Mutating a minibinder against a Novosphingobium monooxygenase

The target is an antibiotic biosynthesis monooxygenase from an unclassified Novosphingobium.

Target sequence: MALVHSYQLIARPGSESALGAALEALGEAAKAIAGSQGAMVLQDRKEPQKFLFLEFWDGEESRKAAGSQLPKEVMGQIMAALGGPLQMADWDRLAG

Starting binder sequence: SLVEEGERLEERILKEGGDMEKVKKLLDELERVVERAGTKKELERFRELKREFLRKVAGVKDPWEQIAVFQNFIHEAEEVAKKLQ

Computed backbone of the complex, before any changes:
């Protein structure tokens, strides 16, 4: 079953642009991984510190294999820009 | 002061969270700051939190999960410091 892995992120004050740029870079890197069906970076229109990052995978096995392939430098940039708790969730992709 | 150095090390740990080997090294440095400047109670609690963090992060290869484990550790360490102030 195709799946989506979602991440809700909160940027440290003043790091909104840095977090957005790092998530865009991660999305490009994720798209190159076997089994990826895309990635999206979304920013809340009213609260610019809030971001939603979506990874699209053709199956759970592909997502499990992808973690070690994510670029560590980009993940470090994300960590450095975070100012609040990371929330993660998995979804079955029913349509779209 | 040593307390101020501890605070600067915490900022460095947050910046280096994607590099777990650097994070481990920074945690050892922070422990030494706590040993010199903190109470014995603070030191014991910090050592417990450090052991739990290293246990939880061992074998985690997904960098998203590493970030989540690290954030929880930092939150708990900050709560300990507030209770002892």
């Amino acid at each position: 079953m195709a799946l989506v892995h979602s991440y809700q992120l909160i940027a440290r004050p003043g790091s909104e642009s840095a977090l957005g740029a790092a998530l865009e870079a991660l999305g490009e890197a994720a798209k190159a991984i076997a089994g990826s069906q895309g990635a999206m970076v979304l920013q809340d229109r009213k609260e610019p510190q809030k971001f939603l990052f979506l990874e699209f995978w053709d199956g759970e096995e592909s997502r499990k294999a992808a973690g070690s392939q994510l670029p560590k430098e980009v993940m470090g940039q994300i960590m450095a820009a975070l100012g609040g708790p990371l929330q993660m969730a998995d979804w079955d992709r029913l349509a779209g | 002061s040593l307390v101020e150095e501890g605070e600067r090390l915490e900022e460095r740990i947050l910046k280096e969270g994607g590099d777990m080997e650097k994070v481990k090294k920074l945690l050892d440095e922070l422990e030494r700051v706590v040993e010199r400047a903190g109470t014995k109670k603070e030191l014991e609690r910090f050592r417990e939190l450090k052991r739990e963090f290293l246990r939880k992060v061992a074998g985690v290869k997904d960098p998203w999960e590493q970030i989540a484990v690290f954030q929880n550790f930092i939150h708990e360490a900050e709560e300990v410091a507030k209770k002892l102030q």

All structures and binding outcomes here are computer predictions, not measurements.

1. Q: How would you describe the impact of K15E on binding? A: Negligible, the prediction suggests. In binder helix 1, K15 only grazes target G76 and A80, and glutamate still grazes A80. Binder W64 loses a hydrogen bond to target Y7, at no evident cost. The starting design remains the incumbent, the best so far.

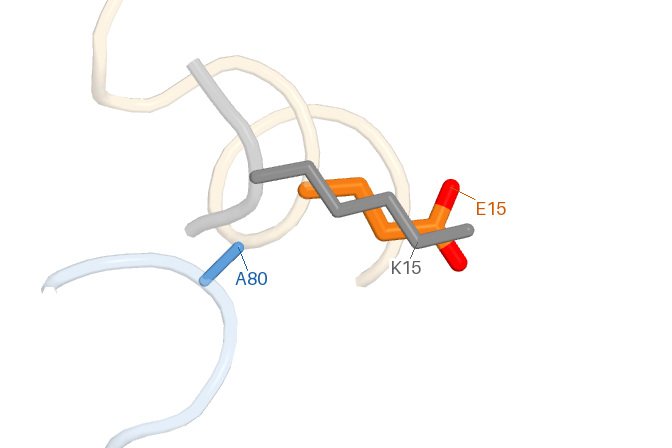
K15E beside target A80, with the old side chain gray, the new one orange and the target blue. Dashes in these pictures mark polar contacts in a single prediction; some don't hold up in repeat predictions, and the text doesn't count them.

2. Q: Does Q66K damage binding to the target? A: It doesn't; predicted binding improves. Neither glutamine nor lysine at this helix 4 position keeps in contact with the target, and binder W64 again loses its hydrogen bond to target Y7, so the contacts leave the gain unexplained. Q66K is carried forward.

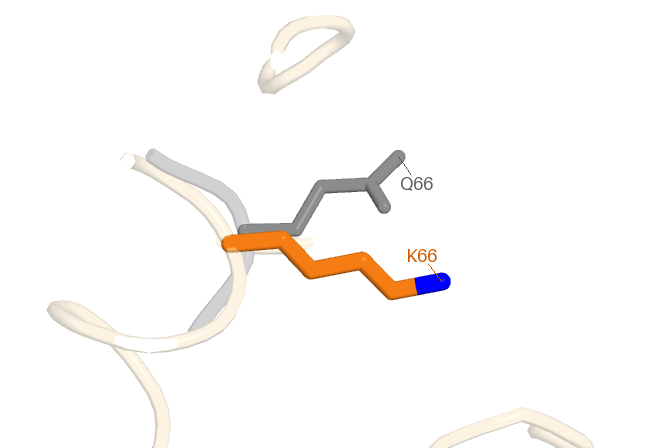
Q66K, with no target residue near enough to draw.

3. Q: What change in predicted affinity results from P63A? A: Predicted affinity holds steady. At the start of helix 4, binder P63 rests against target G67, L70 and M75. Alanine still meets L70 and M75 and forms a backbone-to-backbone hydrogen bond with G67, which may make up for the missing ring. The incumbent keeps proline.

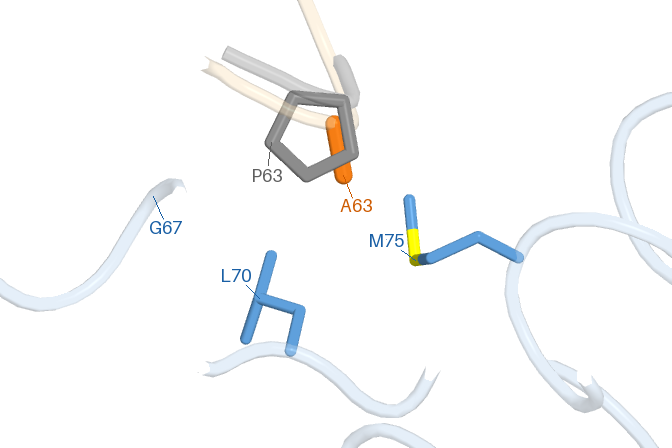
P63A with target G67, L70 and M75.

4. Q: Does the K15E+A81V candidate hold on to the target more tightly? A: Yes, according to the prediction. Binder K15 now lies against target A80 and near the like charge of target R12. Glutamate removes that possible repulsion, though it makes no lasting contact. Binder position 81, in helix 4, has no stable contact before or after, while binder A68 gains one with target L86. K15E alone was neutral before Q66K, and A81V is untested alone, so neither can take the credit. Both join the incumbent.

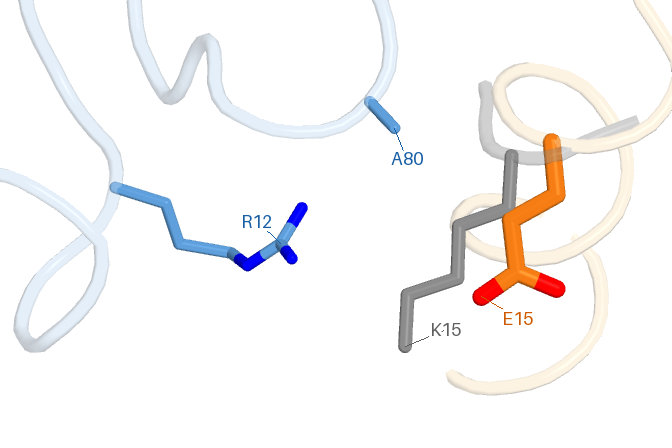
K15E with target R12 and A80.

5. Q: How would you describe the impact of I67E on binding? A: Strongly negative, as modelled. In helix 4, binder I67 nestles among target M75, I78, M79 and L86. With glutamate, the binder cannot be placed reliably, probably because burying a charge among these nonpolar side chains is costly. Isoleucine stays.

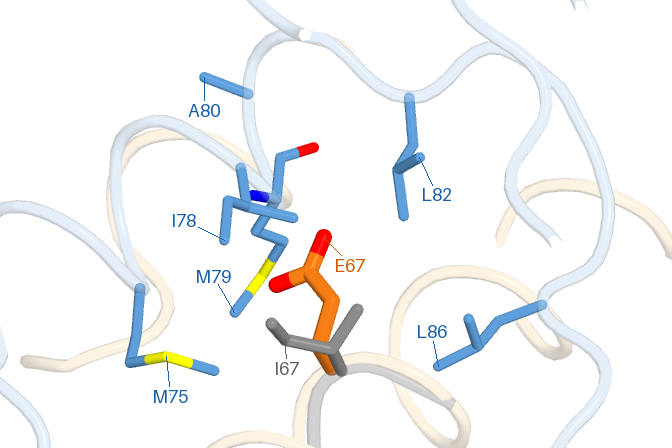
I67E laid onto the earlier design's pose, with target M75, I78, M79 and L86.

6. Q: Does G17P damage binding to the target? A: It does; predicted binding suffers. Binder G17, in a loop, brushes target M79. Proline has no lasting contact, and binder I67 loses touch with target I78. Proline's restricted backbone may reshape the loop and shift the fit. The incumbent is unchanged.

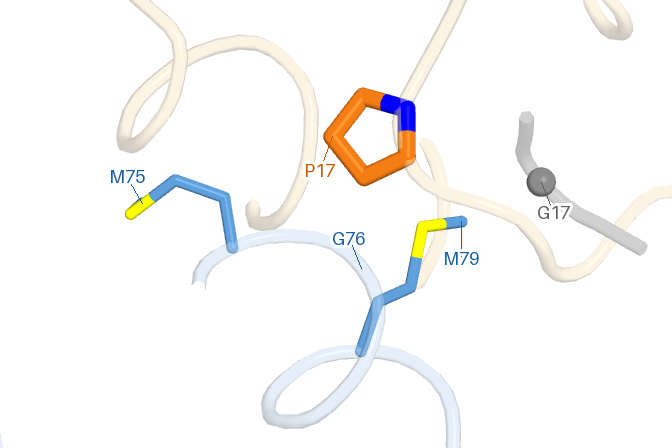
G17P, with the old binder laid onto the new pose, near target M75, G76 and M79.

7. Q: What happens to predicted affinity with I67G? A: It falls sharply. Where isoleucine presses into target M75, I78, M79 and L86, glycine only skims M79 and L86. Binder W64 picks up contact with target M79, while binder F70 loses it. Removing the side chain probably leaves a hydrophobic gap, and glycine may also weaken the helix. The mutation is dropped.

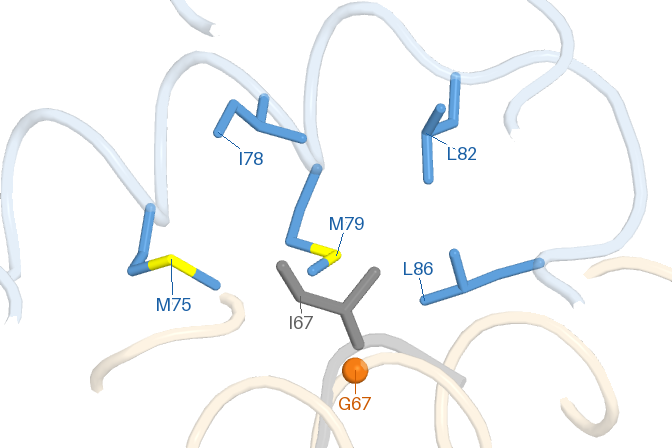
I67G with target M75, I78, M79, L82 and L86.

8. Q: Does the E65I candidate hold on to the target more tightly? A: Seemingly not; its predicted grip loosens greatly. Binder E65, in helix 4, has only a glancing contact with target M88, yet isoleucine leaves the complex without a dependable arrangement. So light a contact does not explain so large a loss. The incumbent keeps glutamate.

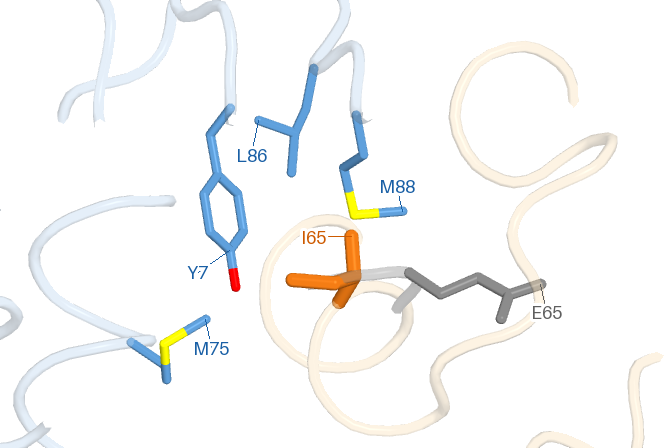
E65I with target Y7, M75, L86 and M88.

9. Q: How would you describe the impact of L2S on binding? A: Positive, the prediction suggests. At the beginning of binder helix 1, neither leucine nor the smaller, polar serine engages the target consistently, so the contacts offer no reason for the gain. This candidate becomes the incumbent.

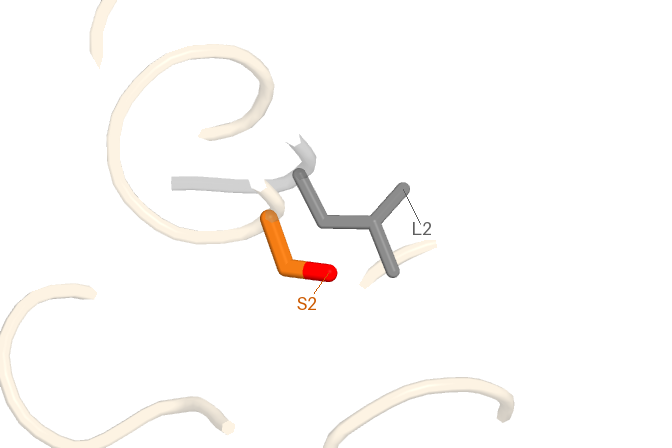
L2S, with no target residue near enough to draw.

10. Q: Does Q71F damage binding to the target? A: It does; predicted binding suffers badly. Binder Q71, in helix 4, sits against L82 and G84 in a target loop. Phenylalanine touches both and adds target G83 and P85, while binder I67 loses target I78. A bulky, rigid ring may fit this loop poorly despite touching more of it. The incumbent stands.

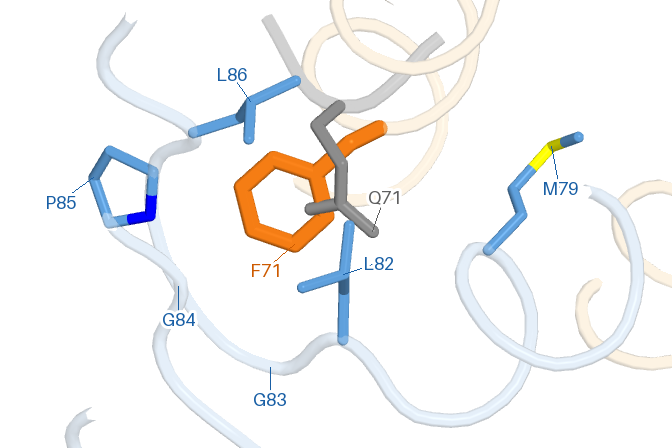
Q71F with target M79 and the loop from L82 to L86.

11. Q: What change in predicted affinity results from Q71L? A: Predicted affinity stays about level. Leucine keeps glutamine's contact with target L82 and trades G84 for L86. Binder I67 and H75 lose target I78 and P85, respectively, and the new nonpolar contact may offset those losses. The mutation is not kept.

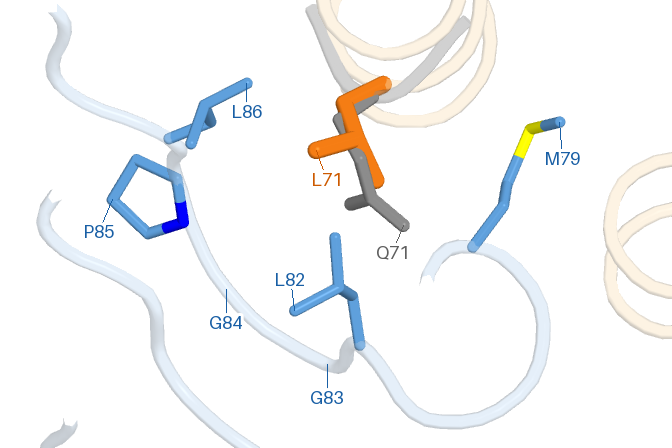
Q71L with target M79 and the loop from L82 to L86.

12. Q: Does the Q71K candidate hold on to the target more tightly? A: Seemingly not; its modelled grip is far looser. Lysine gives up target G84, lies against target M79 and L82 and hydrogen-bonds to their backbones, while binder I67 again loses target I78. Those bonds may not repay the cost of drawing a charge out of water beside nonpolar side chains. The incumbent is unchanged.

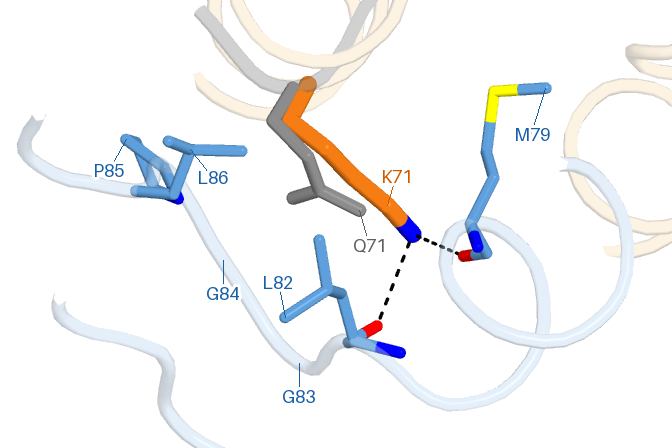
Q71K with target M79 and the loop from L82 to L86.

13. Q: How would you describe the impact of Q71M on binding? A: Positive, as computed. Methionine meets target L82 and G84 just as glutamine does, and its flexible, nonpolar chain may suit them better than an amide. Binder I67 loses target I78 here too, so that loss alone cannot explain the results with phenylalanine and lysine. Q71M enters the incumbent.

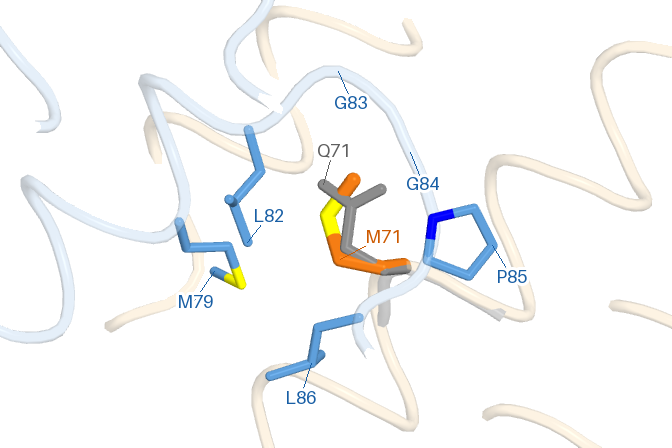
Q71M with target M79 and the loop from L82 to L86.

14. Q: Does W64S damage binding to the target? A: It does; predicted binding suffers severely. In helix 4, binder W64 fills a pocket lined by target Y7, L9, L26, F53, M75 and I78, and hydrogen-bonds to target E55. With serine, no reliable binding position emerges. Its short side chain presumably can neither fill the pocket nor replace the bond from the indole ring. Tryptophan stays.

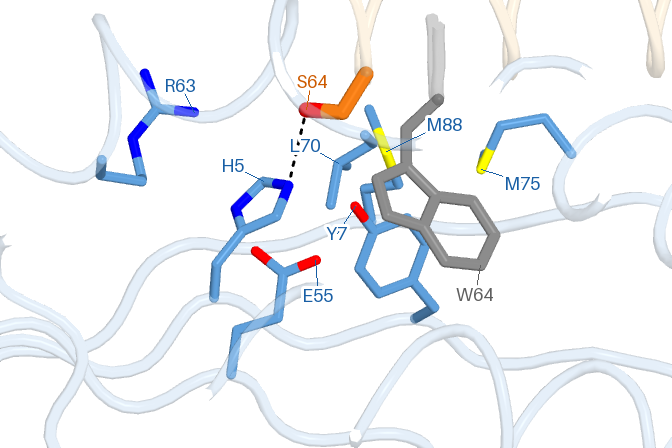
W64S with target residues including Y7, E55, L70 and M75.

15. Q: What happens to predicted affinity when I67G is made in the current incumbent? A: It falls steeply. Binder I67 here contacts target M75, M79 and L86, and with glycine the binder's placement becomes uncertain. The need for hydrophobic bulk apparently persists with L2S and Q71M present. The incumbent keeps isoleucine.

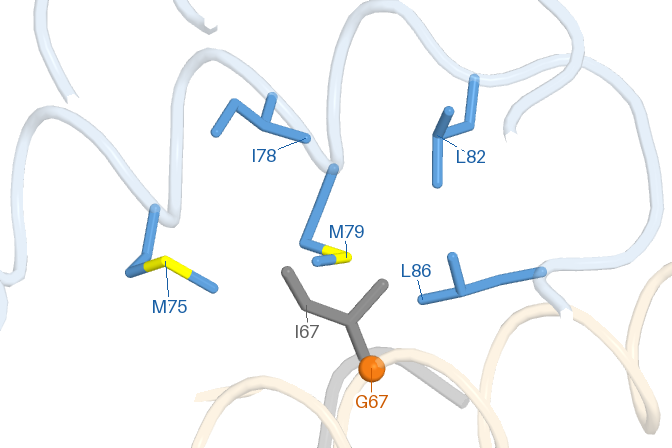
I67G with target M75, I78, M79, L82 and L86.

16. Q: Does the M71S candidate hold on to the target more tightly? A: Seemingly yes; its predicted grip firms. Serine leaves methionine's partners, target L82 and G84, to touch target P85 and hydrogen-bond to the backbone of L86. Binder I67 regains target I78, and binder E11 meets target R12. A small side chain with a well-placed hydroxyl may let the whole binder settle more snugly. Serine replaces methionine in the incumbent.

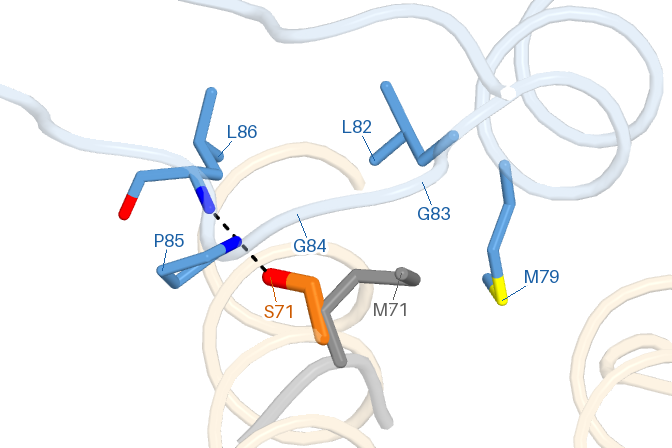
M71S with target M79 and the loop from L82 to L86.

17. Q: How would you describe the impact of S71W on binding? A: Strongly negative, by prediction. Tryptophan spreads over target L82, G83 and G84 and hydrogen-bonds to the backbone of target M79, but forfeits serine's links to P85 and L86. Binder E11 also loses target R12. As with phenylalanine, a large ring seems ill suited to this loop. Serine stays.

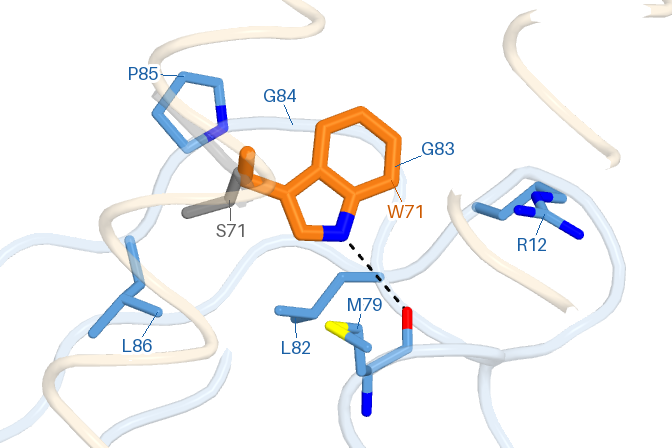
S71W with target R12, M79 and the loop from L82 to L86.

The best design overall is candidate 16, which carries L2S+K15E+Q66K+Q71S+A81V and is predicted to bind far better than the start, with a confidently modelled interface.

Final binder sequence: SSVEEGERLEERILEEGGDMEKVKKLLDELERVVERAGTKKELERFRELKREFLRKVAGVKDPWEKIAVFSNFIHEAEEVVKKLQ

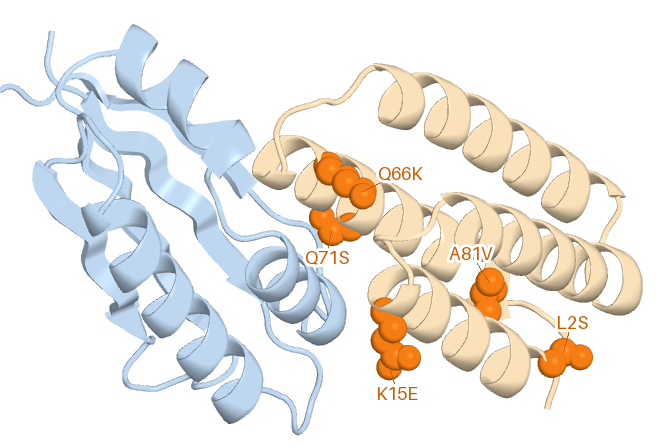
The final complex, with the target pale blue, the binder pale orange and side chains that differ from the start as orange spheres.

The predictions favor a binder that anchors helix 4 with two hydrophobic side chains. Tryptophan at 64 fills the target pocket around Y7, L9, L26 and F53 and bonds to target E55, while isoleucine at 67 covers target M75, I78, M79 and L86. Around them, binder D62 forms a salt bridge with target R63, binder L14 and F70 lean on target M79, binder A68 meets target L86 and M88, and binder H75 touches target P85. Binder position 63 accepts proline or alanine.

At binder position 71, the predictions prefer serine bonded to the target's L86 backbone, then methionine, then glutamine or leucine. They also favor binder S2, K66 and the pair E15 and V81, although none keeps a direct hold on the target. They argue against shrinking binder W64 to serine, putting glycine or glutamate at 67, and placing an aromatic ring or lysine at 71, isoleucine at 65 or proline at 17.